# Nanobody mutants against a BlaI/MecI/CopY family regulator

The target is a BlaI/MecI/CopY family transcriptional regulator from Eubacteriales.

Target sequence: MEDTRLGVVESRFADIIWQHEPLTSGELVKLCGEELEWKKSTTYTVLKKLCDKGIFQNQNGMVTSRISKQELHAAQSRKFVEDTFEGSLPAFIAAFATQKALSQGEIAEIRRMIDGFDEKRKR

Starting nanobody (VHH) binder, numbered sequentially along the chain: QVQLVESGGGLVQAGGSLRLSCAASRRTSSIFVMAWFRQAPGKEREFVAKILWDFGVTTYGDSVKGRFTISRDNAEYLVYLQMDSLKPEDTAVYYCAAGPTGRGADDEEYYDYWGQGTQVTVSS

Folding the sequences together gives this model.
């Protein structure tokens, strides 16, 4: 269960579940028909795929998440940094900032986050 | 049924380190998250750390963040709690727990399996 990637369409599907859970598989089919124009068979196929990945579960027709959206994003981010930047978060940030300027608001927020970690490490 | 067995507890001086281990008797699909909780004398059981087994995502309680590290063994049935920079306030019985979902997993209600606990005592 190490593949954390979701395609664009799978991400939209996942958001429907995270926004409406707990819900029946029938309710999910209806929502996917309305929002994604999916047939019932498509909804069940993708649901099974994401359940097999451990992201969601279907227990007797009741669909819930096993991992939050935030937790999945954390796993995706960590794997990307590990695979591409040899686990170096500074290297990733440097590469990102070189290609896209960080806004003043983004810089302030990142600084606040880093300061929070340092305060927890102090004894 | 899954049985969890903790080990590694003991007496240590403030500033010292200990490593707790939790062994699960078998792996099942109902073990999606494993966690450590602790209960100090006269206090309610408190969340310490969790790990989402297949995803490797970890979460820590505020009082231990930066000092404790939860990890899993390559053997897939072991979870560790590395406790560094120990304080007298860390004195407690530490419990290993396992459950089927990461949702609400800092709440003990979401864990189906519990160990018997191991005592950690940090002397000043």

All structures and binding outcomes here are computational predictions, and none has been measured.

## CDR2 and its surroundings

Mutant 1 carries F55V, and its predicted effect on binding is unfavorable. The swap replaces an aromatic ring in the binder's CDR2 with a small, branched side chain. Neither the starting design nor the mutant can be placed reliably on the target, so contacts cannot explain the difference. The starting sequence remains the working design.

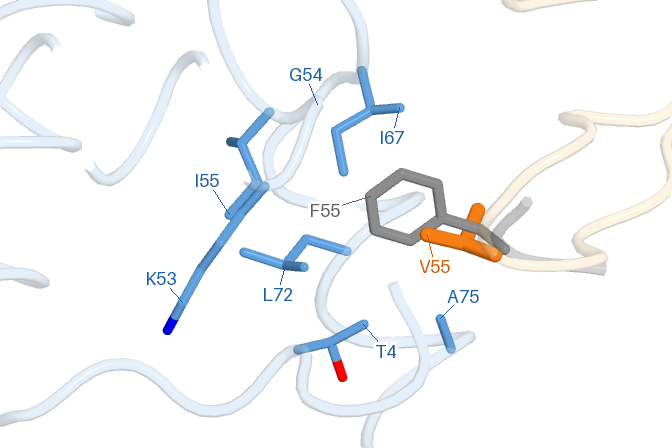
F55V near target T4, I55, I67 and A75, with the old side chain in gray, the new one in orange and target residues in blue. These views use one predicted model apiece and draw its polar contacts as dashes; the description keeps to bonds found in a majority of the models.

With D54K introduced in mutant 2, the predicted affinity for the target rises. A defined binding arrangement now emerges, in which the CDR2 lysine lies against target D3, forms a salt bridge with it and hydrogen-bonds to the backbone of target D52 and K53. A positive amine plausibly suits this patch of acidic side chains and backbone carbonyls, which would tend to repel aspartate. D54K enters the working design.

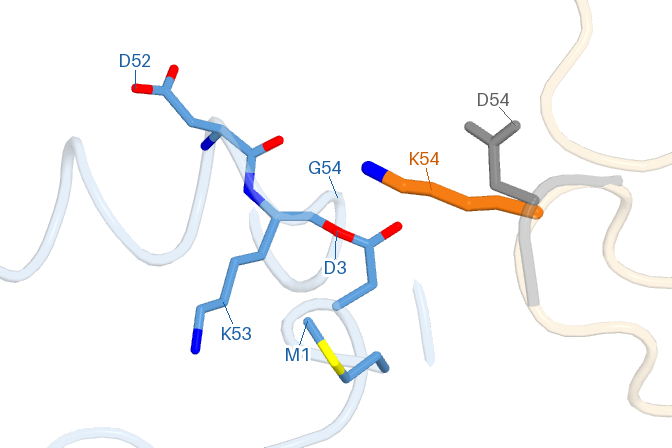
D54K with target M1, D3, D52, K53 and G54.

Mutant 3 combines K54R and V57L in CDR2 with G102F in CDR3, and for this binder the set is predicted to hinder binding severely. In the working design, binder K54 pairs with target D3, binder V57 rests on the helix bearing target E71 and A75, and binder G102 makes a main-chain hydrogen bond with the backbone of target R66. The mutant has no dependable placement. Every swap adds bulk, so crowding is possible, but no single one can be blamed. All are discarded.

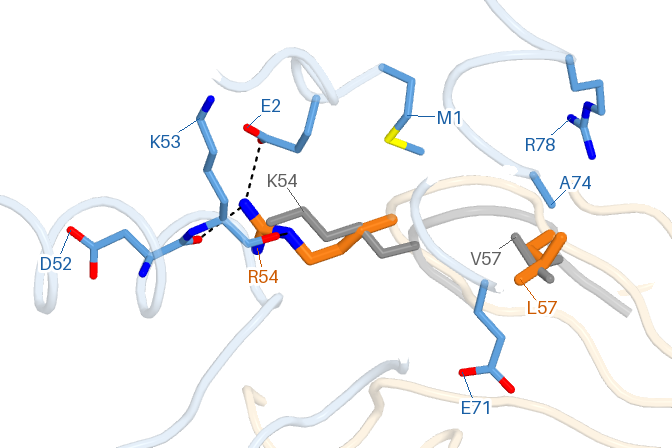
K54R and V57L with target E2, D52, K53, E71, A74 and R78.

## The loops around target R66 and G54

Once S29D and F32Y are made in CDR1, giving mutant 4, the modelled interaction is strengthened. Binder S29 only grazes target R66, whereas D29 hydrogen-bonds to it through its own backbone and brings a complementary charge nearby. Binder Y32 keeps the phenylalanine's contact with R66 and adds a hydrogen bond to the backbone of target G54, as its hydroxyl allows. Binder K54 also settles against target G54 and gives up its bond to the target K53 backbone. Either swap could account for the gain, and both are carried forward.

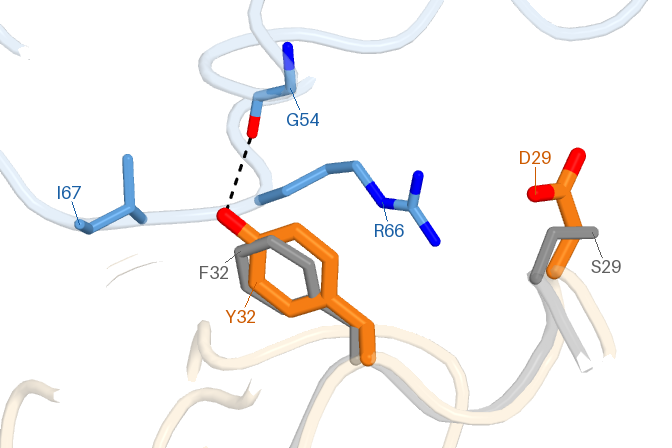
F32Y and S29D with target G54, R66 and I67.

For mutant 5, the expectation is that Y32V greatly weakens binding. The binder's tyrosine spans target R66 and the backbone of target G54, and with valine no reliable complex is found. Valine is short and has neither ring nor hydroxyl, so it probably cannot serve either contact. Y32 stays.

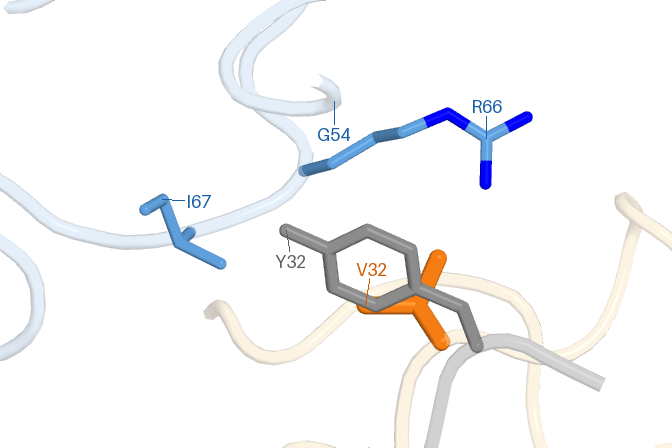
Y32V with target G54, R66 and I67.

Mutant 6 carries G102R, with a strongly unfavorable predicted effect. Binder G102 bonds backbone to backbone with target R66, and the arginine mutant no longer docks convincingly. Glycine permits a close approach and backbone angles that other residues adopt poorly, and either property may matter here. The working design keeps G102.

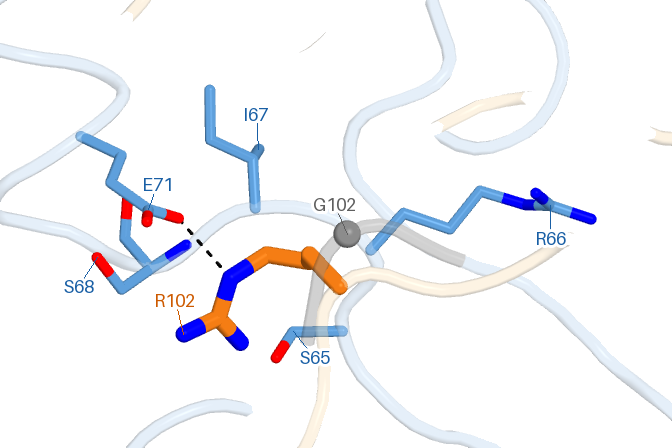
G102R with target S65, R66, I67, S68 and E71.

With D29R and V57P introduced in mutant 7, predicted affinity falls sharply. Beforehand, the backbone of binder D29 bonds to target R66 and binder V57 lies against target E71 and A75; afterward, the binder's position is uncertain. Arginine would bring a like charge toward R66, while proline removes a backbone NH and could distort CDR2. These possibilities cannot be separated, and neither swap is retained.

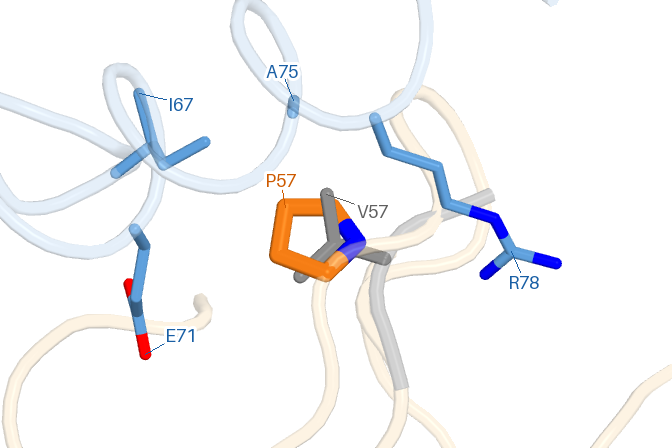
V57P with target I67, E71, A75 and R78.

For this binder, K54L (mutant 8) is predicted to hinder binding severely. At this stage the binder's lysine lies along target K53 and G54, and with leucine the complex cannot be modelled with confidence. Leucine offers hydrocarbon surface but no charge or side-chain hydrogen bonding, which suggests that the site needs more than nonpolar contact. K54 stays.

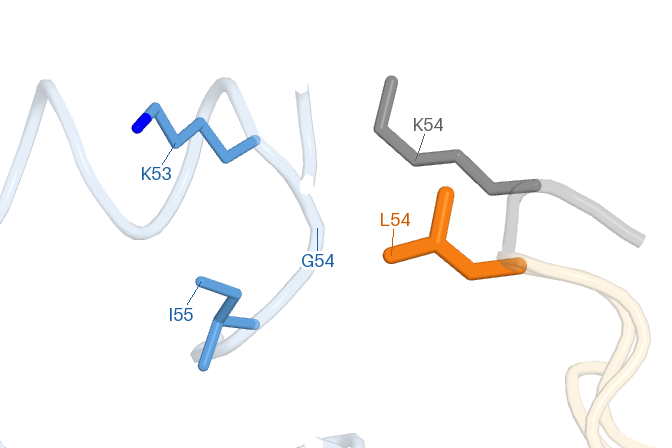
K54L with target K53, G54 and I55.

## Contacts across the three CDRs

Once Y32H, F55V and T101F are made in mutant 9, the computed interaction is badly undermined. In the working design, binder Y32 links target G54 and R66, and binder T101 lightly brushes target Q57, S65 and R66. Binder F55 nestles among target E2, T4, G54, I67 and A75, with its backbone bonded to target R78. The mutant lacks a credible placement. Valine would fill less of the space around F55, consistent with mutant 1, but the shorter ring at 32 and the added bulk at 101 may also contribute. The set is dropped.

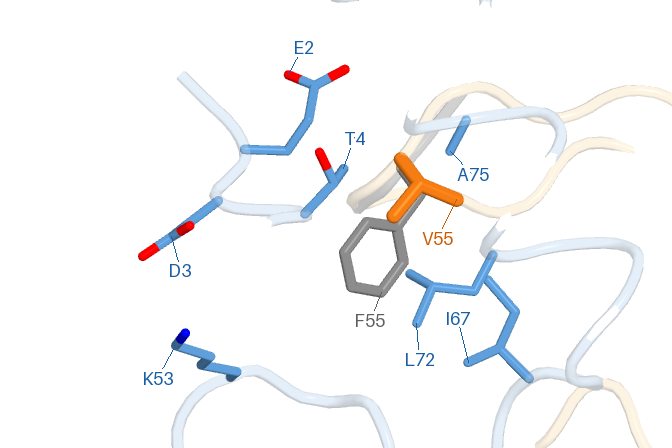
F55V, with the mutant laid onto the earlier design's pose, near target D3, T4, I67, L72 and A75.

Mutant 10 combines G56K, R103T and D106Y, and the expectation is that they strengthen binding. In CDR3, binder R103 forms a salt bridge with target E21 and a main-chain bond with target R66. T103 gives up the salt bridge, keeps the main-chain bond, and hydrogen-bonds to target S65 and to the target backbone from S65 through S68. Nearby, binder T101 gains a hydrogen bond to target Q57 and closer contact with R66.

The other swaps change little directly: binder K56 skims target R78, as the glycine does, and binder Y106 just reaches target E71, where the aspartate has no lasting contact. A small hydroxyl residue at 103 may seat CDR3 more closely against the target backbone, although no mutant isolates this. All three swaps join the working design.

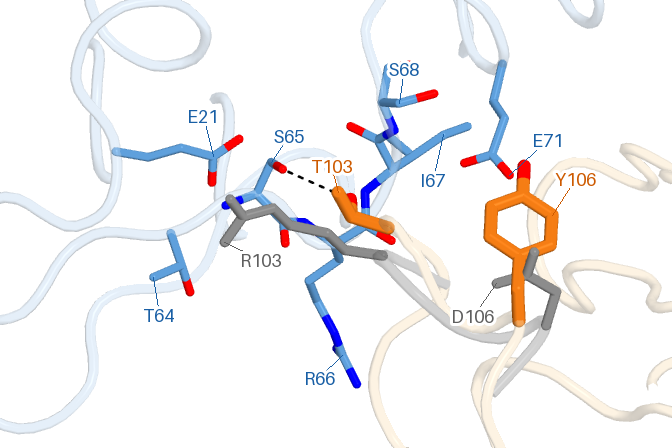
R103T and D106Y with target E21, S65, R66, I67, S68 and E71.

## The target's N-terminus and the S65–S68 stretch

Mutant 11 carries W53L, and its predicted effect is favorable. Neither tryptophan nor leucine at this CDR2 position makes lasting contact with the target, so the effect appears indirect. Binder K54 leaves target G54 and regains its salt bridge with target D3, and binder F55 also comes to lie against D3. The smaller side chain may let the loop settle toward the target's N-terminus. W53L is carried forward.

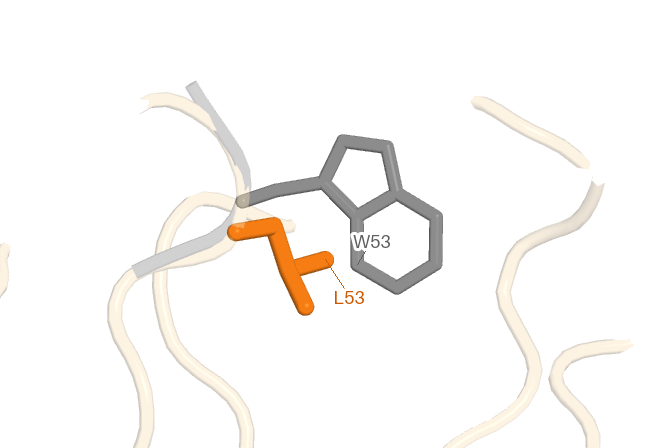
W53L, with no target residue close enough to be drawn.

With Y32V, F55W and T103Y introduced in mutant 12, predicted affinity drops steeply. The working design sets binder Y32 against target G54 and R66, binder F55 against target M1, D3, T4 and I67, and binder T103 along target S65 to S68. No trustworthy arrangement is found for the mutant. Y32V is already very damaging alone in mutant 5, so the result says little about the larger rings at 55 and 103. None of the swaps is kept.

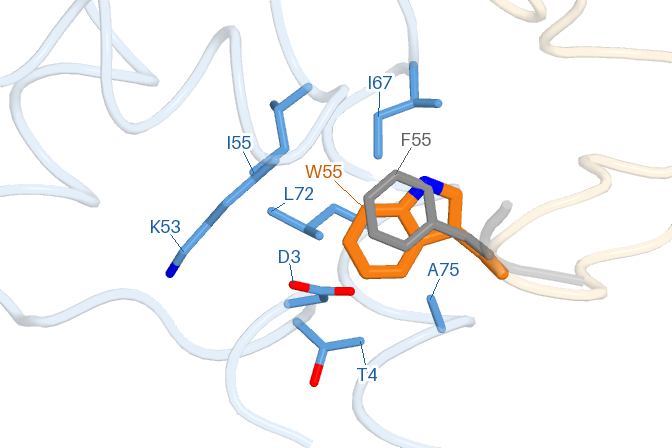
F55W with target D3, T4, I55, I67, L72 and A75.

For this binder, G102L (mutant 13) is predicted to hinder binding severely. The glycine's main-chain bond to target R66 gives way to a complex with no well-defined placement. Since nonpolar leucine fares as poorly as charged arginine, the likely problem is having a bulky side chain here, whatever its chemistry. G102 remains.

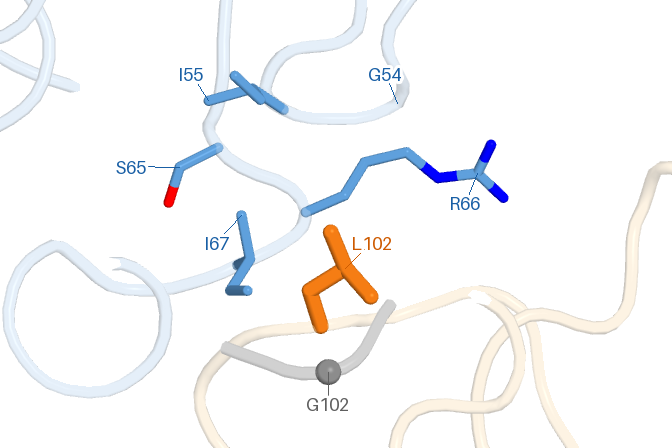
G102L, with the mutant laid onto the earlier design's pose, near target G54, I55, S65, R66 and I67.

Once K54Y is made in mutant 14, the modelled interaction is weakened, though the binder still docks. The lysine contacts target D3 and K53 and forms a salt bridge with D3. Tyrosine instead lies against target E2 and hydrogen-bonds to the backbone of target M1 and D3, while binder F55 loses contact with D3. Neutral hydrogen bonds seem to substitute only partly for the charge pair. K54 is retained.

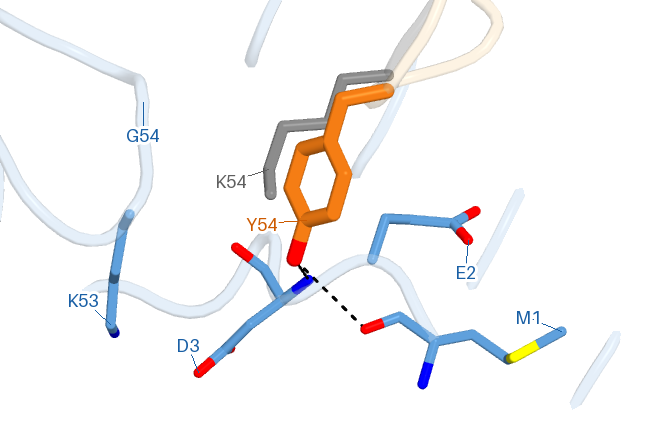
K54Y with target M1, E2, D3, K53 and G54.

Mutant 15 combines K54G, F55Y and K56V in CDR2, and the expectation is that they greatly weaken binding. Binder G54 loses the salt bridge with target D3 and only grazes target E2. Binder Y55 keeps target T4 and I67, trades its nonpolar contacts with target M1 and D3 for E2, I55, L72 and A75, and bonds to the backbone of target D3 and K53. Binder V56 keeps the lysine's backbone bond to target R78, leans on that residue and adds a backbone bond to target E2.

Farther away, binder D29 loses the salt bridge it now makes with target R66. Binder T101 loses target Q57 and R66, bonding instead to the target S65 backbone. The new contacts apparently do not make up for the lost charge pairs and the shift in CDR3, and the swaps are discarded together.

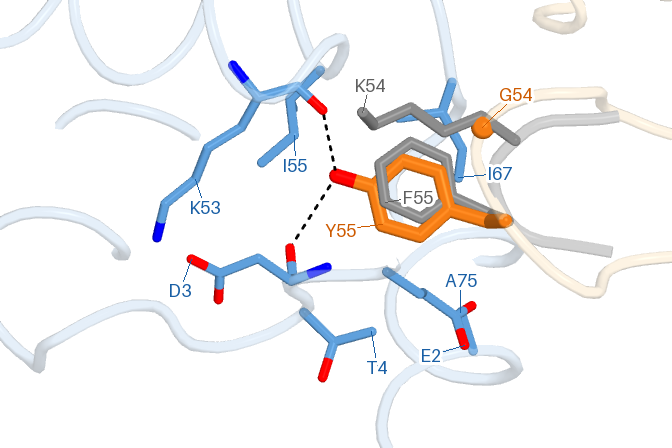
F55Y and K54G with target E2, D3, T4, K53, I55, I67 and A75.

Mutant 16 carries D29G, K54L and T103R, with a strongly unfavorable predicted effect. The swaps remove the binder side chains that pair with target R66 and D3 and the threonine that bonds along target S65 to S68, and the complex becomes too uncertain to describe. K54L could suffice, given mutant 8, whereas R103 is compatible with docking in earlier working designs. The working design is unchanged.

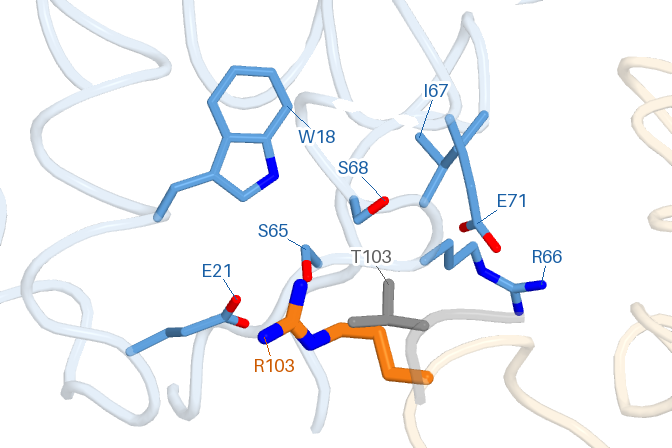
T103R with target W18, E21, S65, R66, S68 and E71.

## The interface as a whole

The best design overall is mutant 11, which carries S29D, F32Y, W53L, D54K, G56K, R103T and D106Y. It is predicted to bind far better than the starting design, and its interface is modelled with moderate confidence.

Final sequence: QVQLVESGGGLVQAGGSLRLSCAASRRTDSIYVMAWFRQAPGKEREFVAKILLKFKVTTYGDSVKGRFTISRDNAEYLVYLQMDSLKPEDTAVYYCAAGPTGTGAYDEEYYDYWGQGTQVTVSS

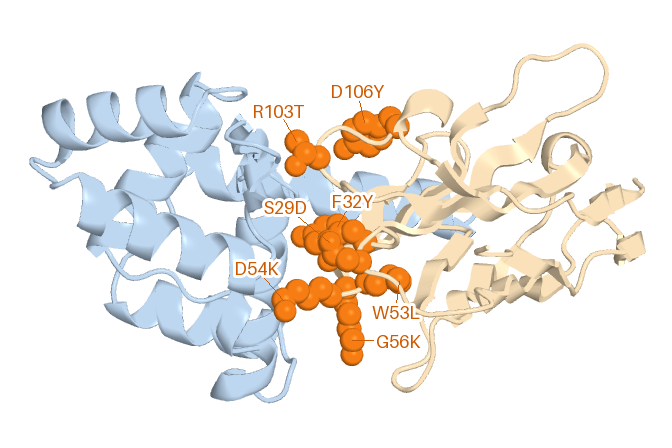
The final complex, with the target in pale blue, the binder in pale orange and side chains that differ from the start as orange spheres.

The predictions favor a binder that surrounds target R66 and follows the neighboring backbone. In CDR1, this means an acidic residue at 29 to pair with R66 and tyrosine at 32 to reach both R66 and target G54. In CDR3, binder P100 and G102 bond to R66 through their backbones, T101 bonds to target Q57, and T103 engages target S65 to S68. Glycine at 102 and tyrosine at 32 have support from single swaps, while the preferences at 29, 101 and 103 rest on combined ones.

In CDR2, the predictions favor lysine at 54 facing target D3, leucine over tryptophan at 53, and phenylalanine at 55 between the target's N-terminus and I67. Binder L52 also rests on I67, binder K50 pairs with target E71, binder V57 covers target E71 and A75, and the backbone of binder K56 bonds to target R78. The changes to avoid, by these predictions, are a bulky side chain at binder position 102, valine in place of the rings at 32 or 55, and loss of the positive charge at 54.